Fitting a minibinder to a Sphingobacterium four-helix bundle

This site mixes nonpolar helical surface with charged side chains and an exposed loop, so a binder has to cover the greasy parts without stranding polar groups away from water. The target is a four-helix bundle protein from Sphingobacterium, and the binder has 90 residues. All structures and outcomes here come from computation, not experiment.

Target: MEQEKTFERMKIIITQIGDCLGQEIDRDNPDEVLGKLQELASIQSTASYCLATAKQLHNSKIAQLLVSELYKGYTATDRKLIFLEVAKEEMFYLNLIDRYVANISHSIESLRSILSFKKHEIDQSRYQTT

Starting binder, the first parent sequence: SDERDALIKKLIIAAFLAQSKISGSESSEVFDEILDGLVELSDAADKGGSNEELKKLIEKIEEIIKDASPDAYDIVKDVADEVMDYLDNN

In silico complex, binder last:
Amino acid sequence: MEQEKTFERMKIIITQIGDCLGQEIDRDNPDEVLGKLQELASIQSTASYCLATAKQLHNSKIAQLLVSELYKGYTATDRKLIFLEVAKEEMFYLNLIDRYVANISHSIESLRSILSFKKHEIDQSRYQTT
Amino acid sequence: SDERDALIKKLIIAAFLAQSKISGSESSEVFDEILDGLVELSDAADKGGSNEELKKLIEKIEEIIKDASPDAYDIVKDVADEVMDYLDNN
Repeated sequence: MEQEKTFERMKIIITQIGDCLGQEIDRDNPDEVLGKLQELASIQSTASYCLATAKQLHNSKIAQLLVSELYKGYTATDRKLIFLEVAKEEMFYLNLIDRYVANISHSIESLRSILSFKKHEIDQSRYQTT
Repeated sequence: SDERDALIKKLIIAAFLAQSKISGSESSEVFDEILDGLVELSDAADKGGSNEELKKLIEKIEEIIKDASPDAYDIVKDVADEVMDYLDNN
């Protein structure tokens, strides 16, 4: 029950992170680039915590299934396949947030590069005035 | 025995907790190795495997965790020692 409430809250947070990553911005507008960079930086620690939580929830589910008497009659191979199926939602969200954490870091780096390039273009245009 | 079975279950839980603390690209590969080892240990225990066989499987699992992360190993070490001590004396 407590683990189920944690999982439901985590799914909501992961969805919100995905929405943030999917929001389009005008990459030619430095104010929008800077605003997005600040937004992504502000959620980075939450996303990392969420990844750690998703990992713990998935591992706890697998441990519970492995210690359960329910699956003793199956072969080792069949038990592993059953565990994959029973814990597939936990695995899905673990994989999803793992990808989102990487995407947050990649997007931050990309936006910093865009901002740096825009600064360089502005500086070069100033030198071209007569 | 009931005590042996309880100790092995405790080890399983501790091993997955330890794996949850392993970060980075190796985390998924370490998970697969730990799961395979723990399933093998569980099967051996259920089929009345010898204490020597169980100890070898536990040592294998400990080595996987220790090689991946000393911090993760610290989580499982005391439980593994408890199980190994039980197997040595029973």

Substitutions always refer to the binder, and each variant is compared with the parent sequence, meaning the best design so far.

1. S27T changes a helix 2 serine that hydrogen bonds to target K55. On this prediction, it would make binding much weaker. The variant has no reliable docked position. Threonine keeps the hydroxyl, so its extra methyl may crowd the site or strain the helix.

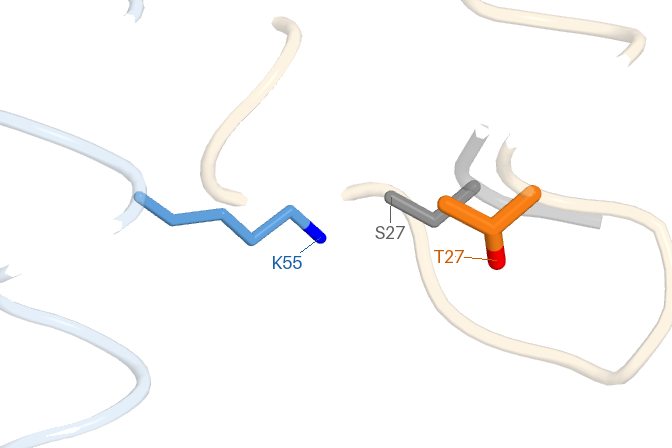
S27T overlaid on the parent's pose beside target K55, with the old side chain gray, the new one orange and target residues blue. Only one of the repeated predictions is pictured each time, with dashes for its possible hydrogen bonds; the discussion ignores those that don't recur across predictions.

2. K9R, F16Y, Q19Y and D36L come together. K9 touches target V67 and pairs with E69, F16 lies against target N59, I62, A63 and L66, Q19 hydrogen bonds to N59, and D36 pairs with target K80. The modelled interface is likely far worse than the parent's. No convincing complex forms. A lost charge pair or added aromatic bulk could be responsible, but the four effects cannot be separated.

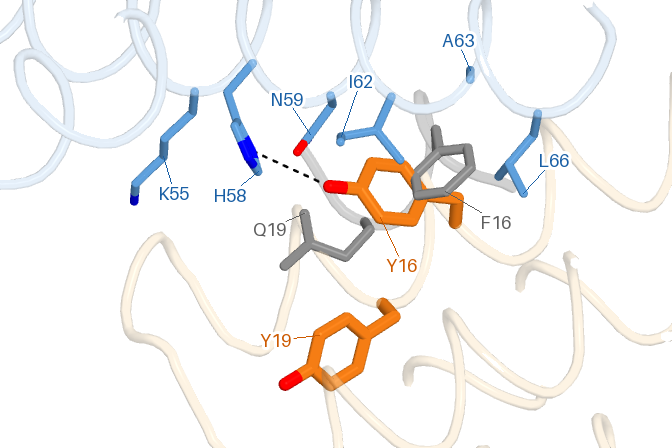
F16Y and Q19Y with target K55, H58, N59, I62, A63 and L66.

3. V39W replaces a helix 2 valine resting on target A76. With it present, the binder's hold is predicted to loosen greatly. The model cannot place the binder with confidence, probably because an indole needs much more room than the target leaves here.

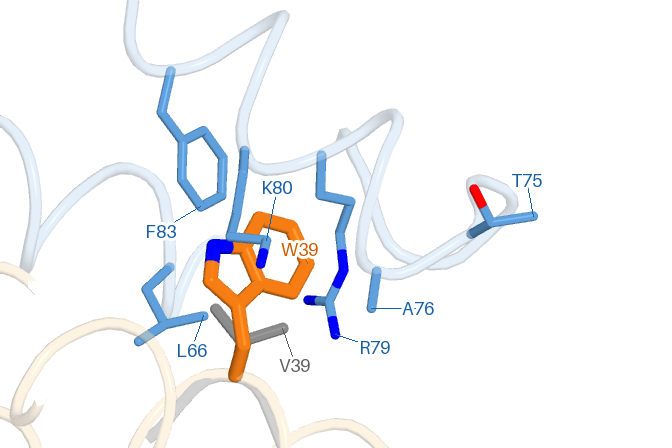
V39W overlaid on the parent's pose, with target L66, T75, A76, R79, K80 and F83.

4. L38E puts a charge on helix 2, where leucine only grazes target L66. Predicted affinity turns out about unchanged, and the parent stays. Glutamate also just brushes L66, suggesting that the position is peripheral enough to accept either chemistry.

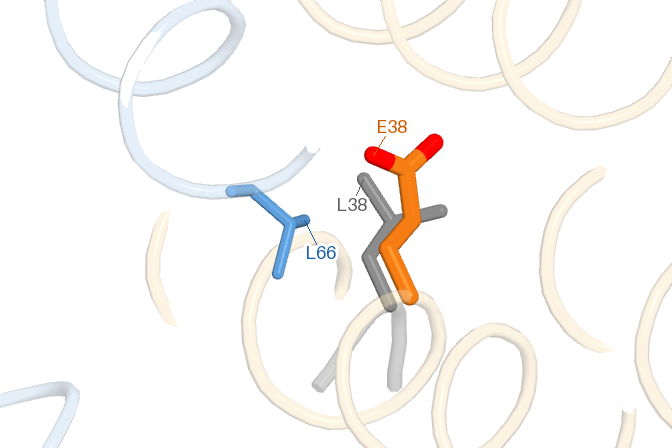
L38E beside target L66.

5. F31L swaps out a helix 2 ring that sits against target H58, N59 and I62. It is likely a major setback for binding. No dependable pose emerges. Leucine is still hydrophobic, so the size or flat face of the ring may be what matters.

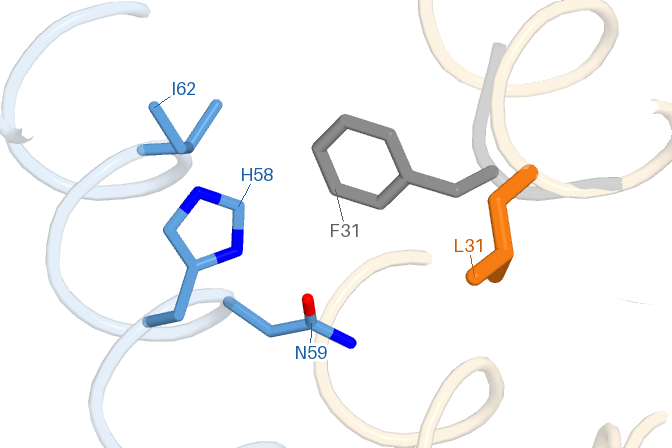
F31L overlaid on the parent's pose, with target H58, N59 and I62.

6. I22W alters the loop between helices 1 and 2, where I22 makes a backbone hydrogen bond to target K55. The prediction is for much weaker binding, with no trustworthy placement. Tryptophan has the same backbone groups, so its bulk may disturb the loop that presents them.

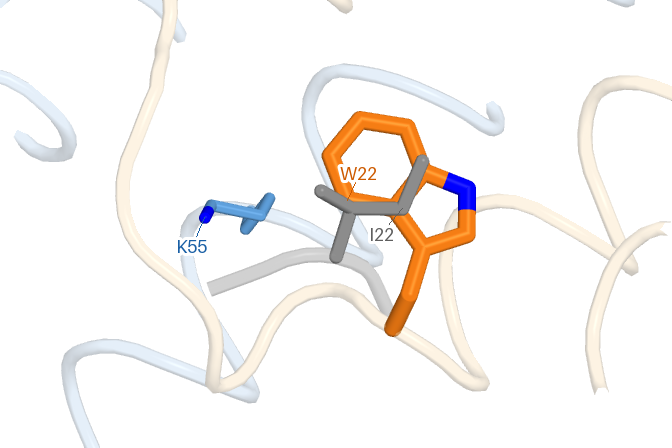
I22W beside target K55.

7. Q19K, G24D, K60E and P70D are combined. Q19 hydrogen bonds to target N59, while G24 in the loop, K60 in helix 3 and P70 in helix 4 have no consistent target contacts. The computed interface is likely far poorer than the parent's, and docking becomes uncertain. The new lysine might repel target K55, but replacing glycine and proline could equally upset the binder's fold.

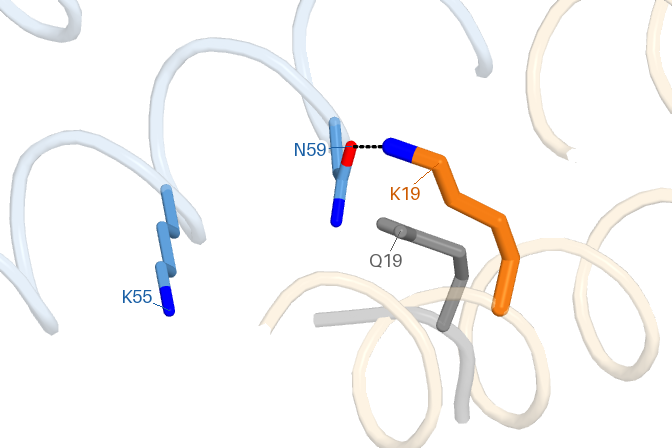
Q19K with target K55 and N59.

8. S23E changes a loop serine in marginal contact with target K55. With glutamate there, the hold is expected to loosen, and the binder has no well-defined pose. An acid near a lysine looks attractive, and the contacts do not explain why it fares worse.

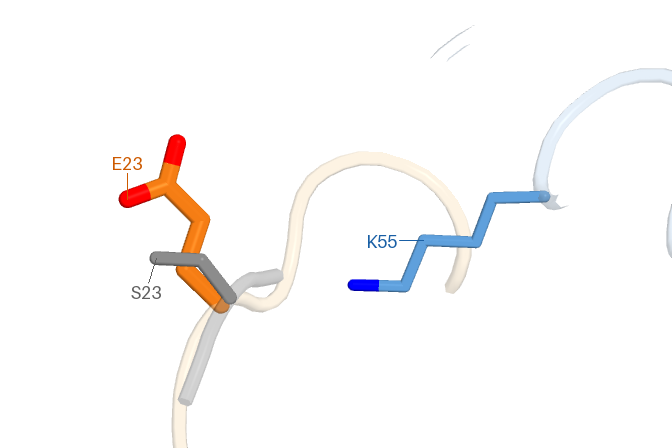
S23E beside target K55.

9. S42V replaces a helix 2 serine that lightly touches target L66 and R79. Predicted affinity comes out much higher, and this becomes the parent sequence. Valine's own contacts remain light. Elsewhere, binder I12 trades target V67 for A63, D32 pairs with target K80, D36 packs against that lysine, and K9 loses its salt bridge to target E69. A small nonpolar group plausibly suits the space by L66 and the arginine's hydrocarbon stem, letting the binder settle differently.

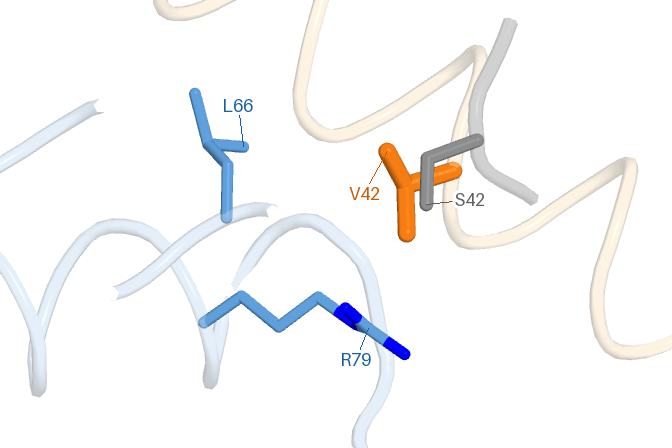
S42V with target L66 and R79.

10. Q19D, S28K, F31Y and D43E arrive together. Q19 hydrogen bonds to target N59, S28 has no regular partner, F31 now touches target H58 and I62, and D43 contacts target T75 and A76, bonding to the latter's backbone. The set is likely an improvement, and all four carry forward. D19 keeps the N59 bond and adds a salt bridge and backbone hydrogen bond to target K55, while K28 pairs with target D98. Y31 retains H58, and E43 retains T75 and the A76 backbone bond.

Elsewhere, binder K9 regains E69, I12 regains V67, and S20 bonds to N59. Binder F16 leaves L66, D32 leaves K80, and S27 loses K55, so that serine's hydrogen bond seems dispensable. The new charge pairs are a reasonable explanation for the gain, although no substitution is tested alone.

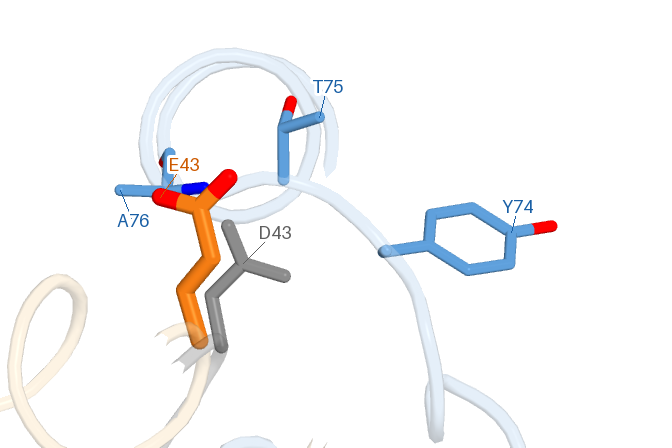
D43E with target Y74, T75 and A76.

11. S20N changes the helix 1 serine now bonded to target N59. On this prediction, binding would be much the same, so S20 stays. Asparagine keeps that bond and reaches target Q56, but binder F16 loses its backbone bond to N59. The gain and loss may cancel.

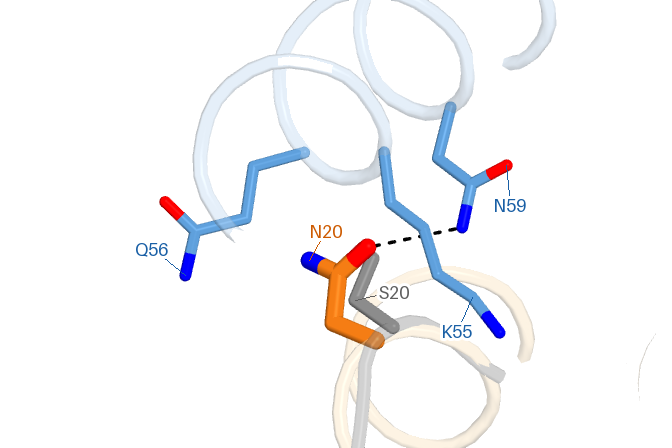
S20N with target K55, Q56 and N59.

12. F16M replaces the helix 1 ring lying on target N59, I62 and A63, at a position that also makes a backbone hydrogen bond to N59. The modelled interface is likely better than the parent's, and M16 carries forward. Methionine keeps all those contacts. Binder S20 goes from bonding with N59 to packing on it, and V42 leans on target R79 instead of L66. A flexible hydrophobic chain may follow this surface more closely than a rigid ring.

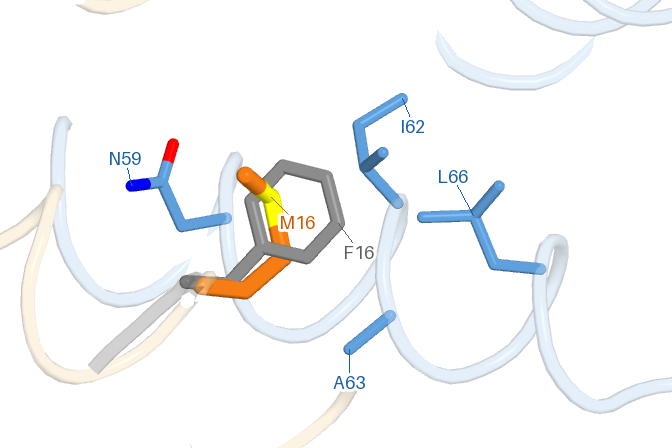
F16M with target N59, I62, A63 and L66.

13. D46T changes a helix 2 aspartate that touches target K72, bonds to the G73 backbone and pairs with R79. With threonine, the hold is predicted to loosen, so D46 stays. Of those contacts only K72 remains, and binder E43 also loses its bond to target A76, although I12 picks up A63. The carboxylate probably anchors this end of the helix in a way a neutral hydroxyl cannot.

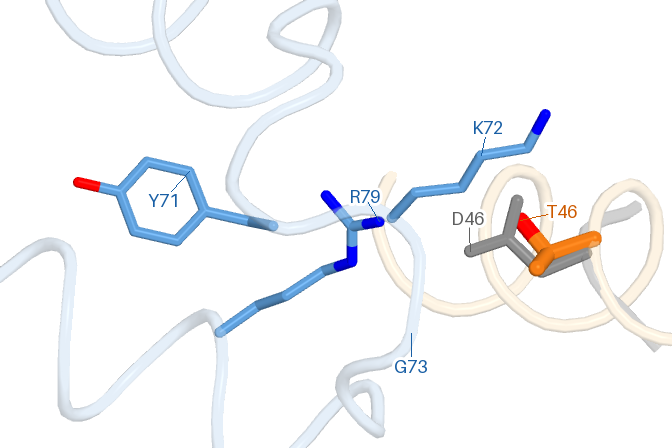
D46T with target Y71, K72, G73 and R79.

14. K9N shortens the helix 1 residue that touches target V67 and pairs with E69. Computed affinity turns out essentially unchanged, and K9 is kept. Asparagine still meets V67, but the salt bridge goes, as do the backbone bonds from binder D19 and I22 to target K55. The charge pair may be too exposed to contribute much.

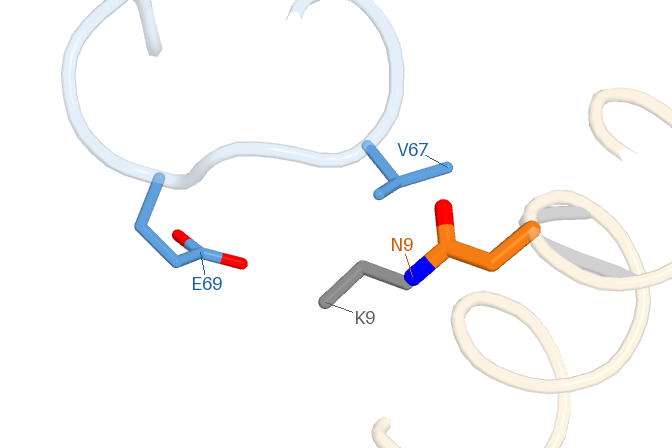
K9N with target V67 and E69.

15. D19A, V42L, E43L and D46V are applied at once. D19 engages target K55 and N59, V42 rests on target R79, E43 meets target T75 and A76, and D46 meets target K72, G73 and R79. The combination is likely a severe setback, and no credible pose is found. Removing three carboxylates plausibly leaves their polar partners unsatisfied, though the larger residue at 42 could also contribute.

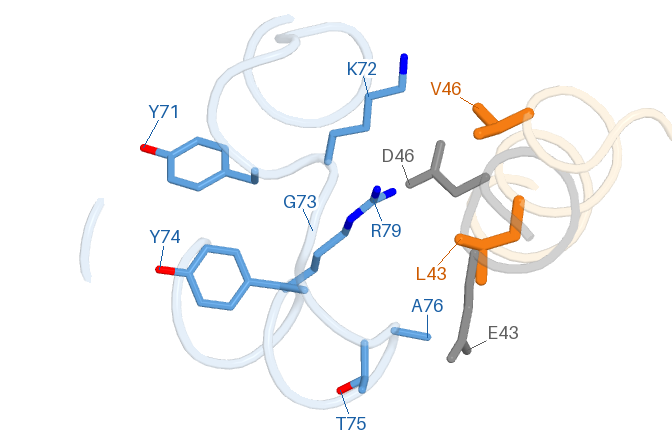
D46V and E43L with target Y71, K72, G73, Y74, T75, A76 and R79.

16. I13W enlarges a helix 1 residue that skims target A63 and V67. The prediction is that binding would be little different, so the parent stands. Tryptophan spreads over target S60, A63 and Q64, and binder I12 gains A63. There seems to be room, but covering this partly polar surface brings no evident benefit.

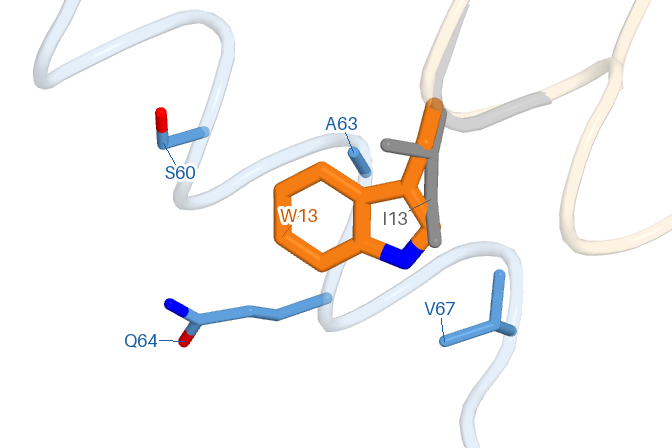
I13W with target S60, A63, Q64 and V67.

The best design is the one from variant 12, carrying F16M, Q19D, S28K, F31Y, S42V and D43E. It has a confidently modelled interface and is predicted to bind far better than the start.

Final binder: SDERDALIKKLIIAAMLADSKISGSESKEVYDEILDGLVELVEAADKGGSNEELKKLIEKIEEIIKDASPDAYDIVKDVADEVMDYLDNN

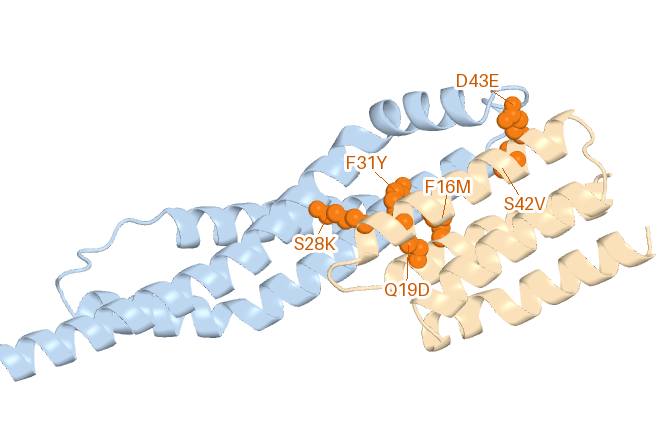
The final complex, with the target pale blue, the binder pale orange and side chains that differ from the start as orange spheres.

The predictions favor a closely fitted hydrophobic middle with polar anchors around it. In the middle, they prefer methionine at binder 16 against target I62 and A63, an aromatic ring at 31 against target H58, and valines at 39 and 42 near target A76 and R79. Binder I12 covers target L66 and V67, though it is never varied.

Around these, the best-supported anchor is binder D46, facing target G73 and R79. Aspartate at 19 for target K55 and N59, lysine at 28 for target D98, and glutamate at 43 for the target A76 backbone are favored as part of a group. Binder D36 pairs with target K80 but is not tested alone.

Binder positions 9, 13, 20 and 38 tolerate the substitutions tried. The predictions argue against tryptophan at 22 or 39, glutamate at 23, threonine at 27, leucine at 31, and stripping away the acids that face the target's basic residues and backbone.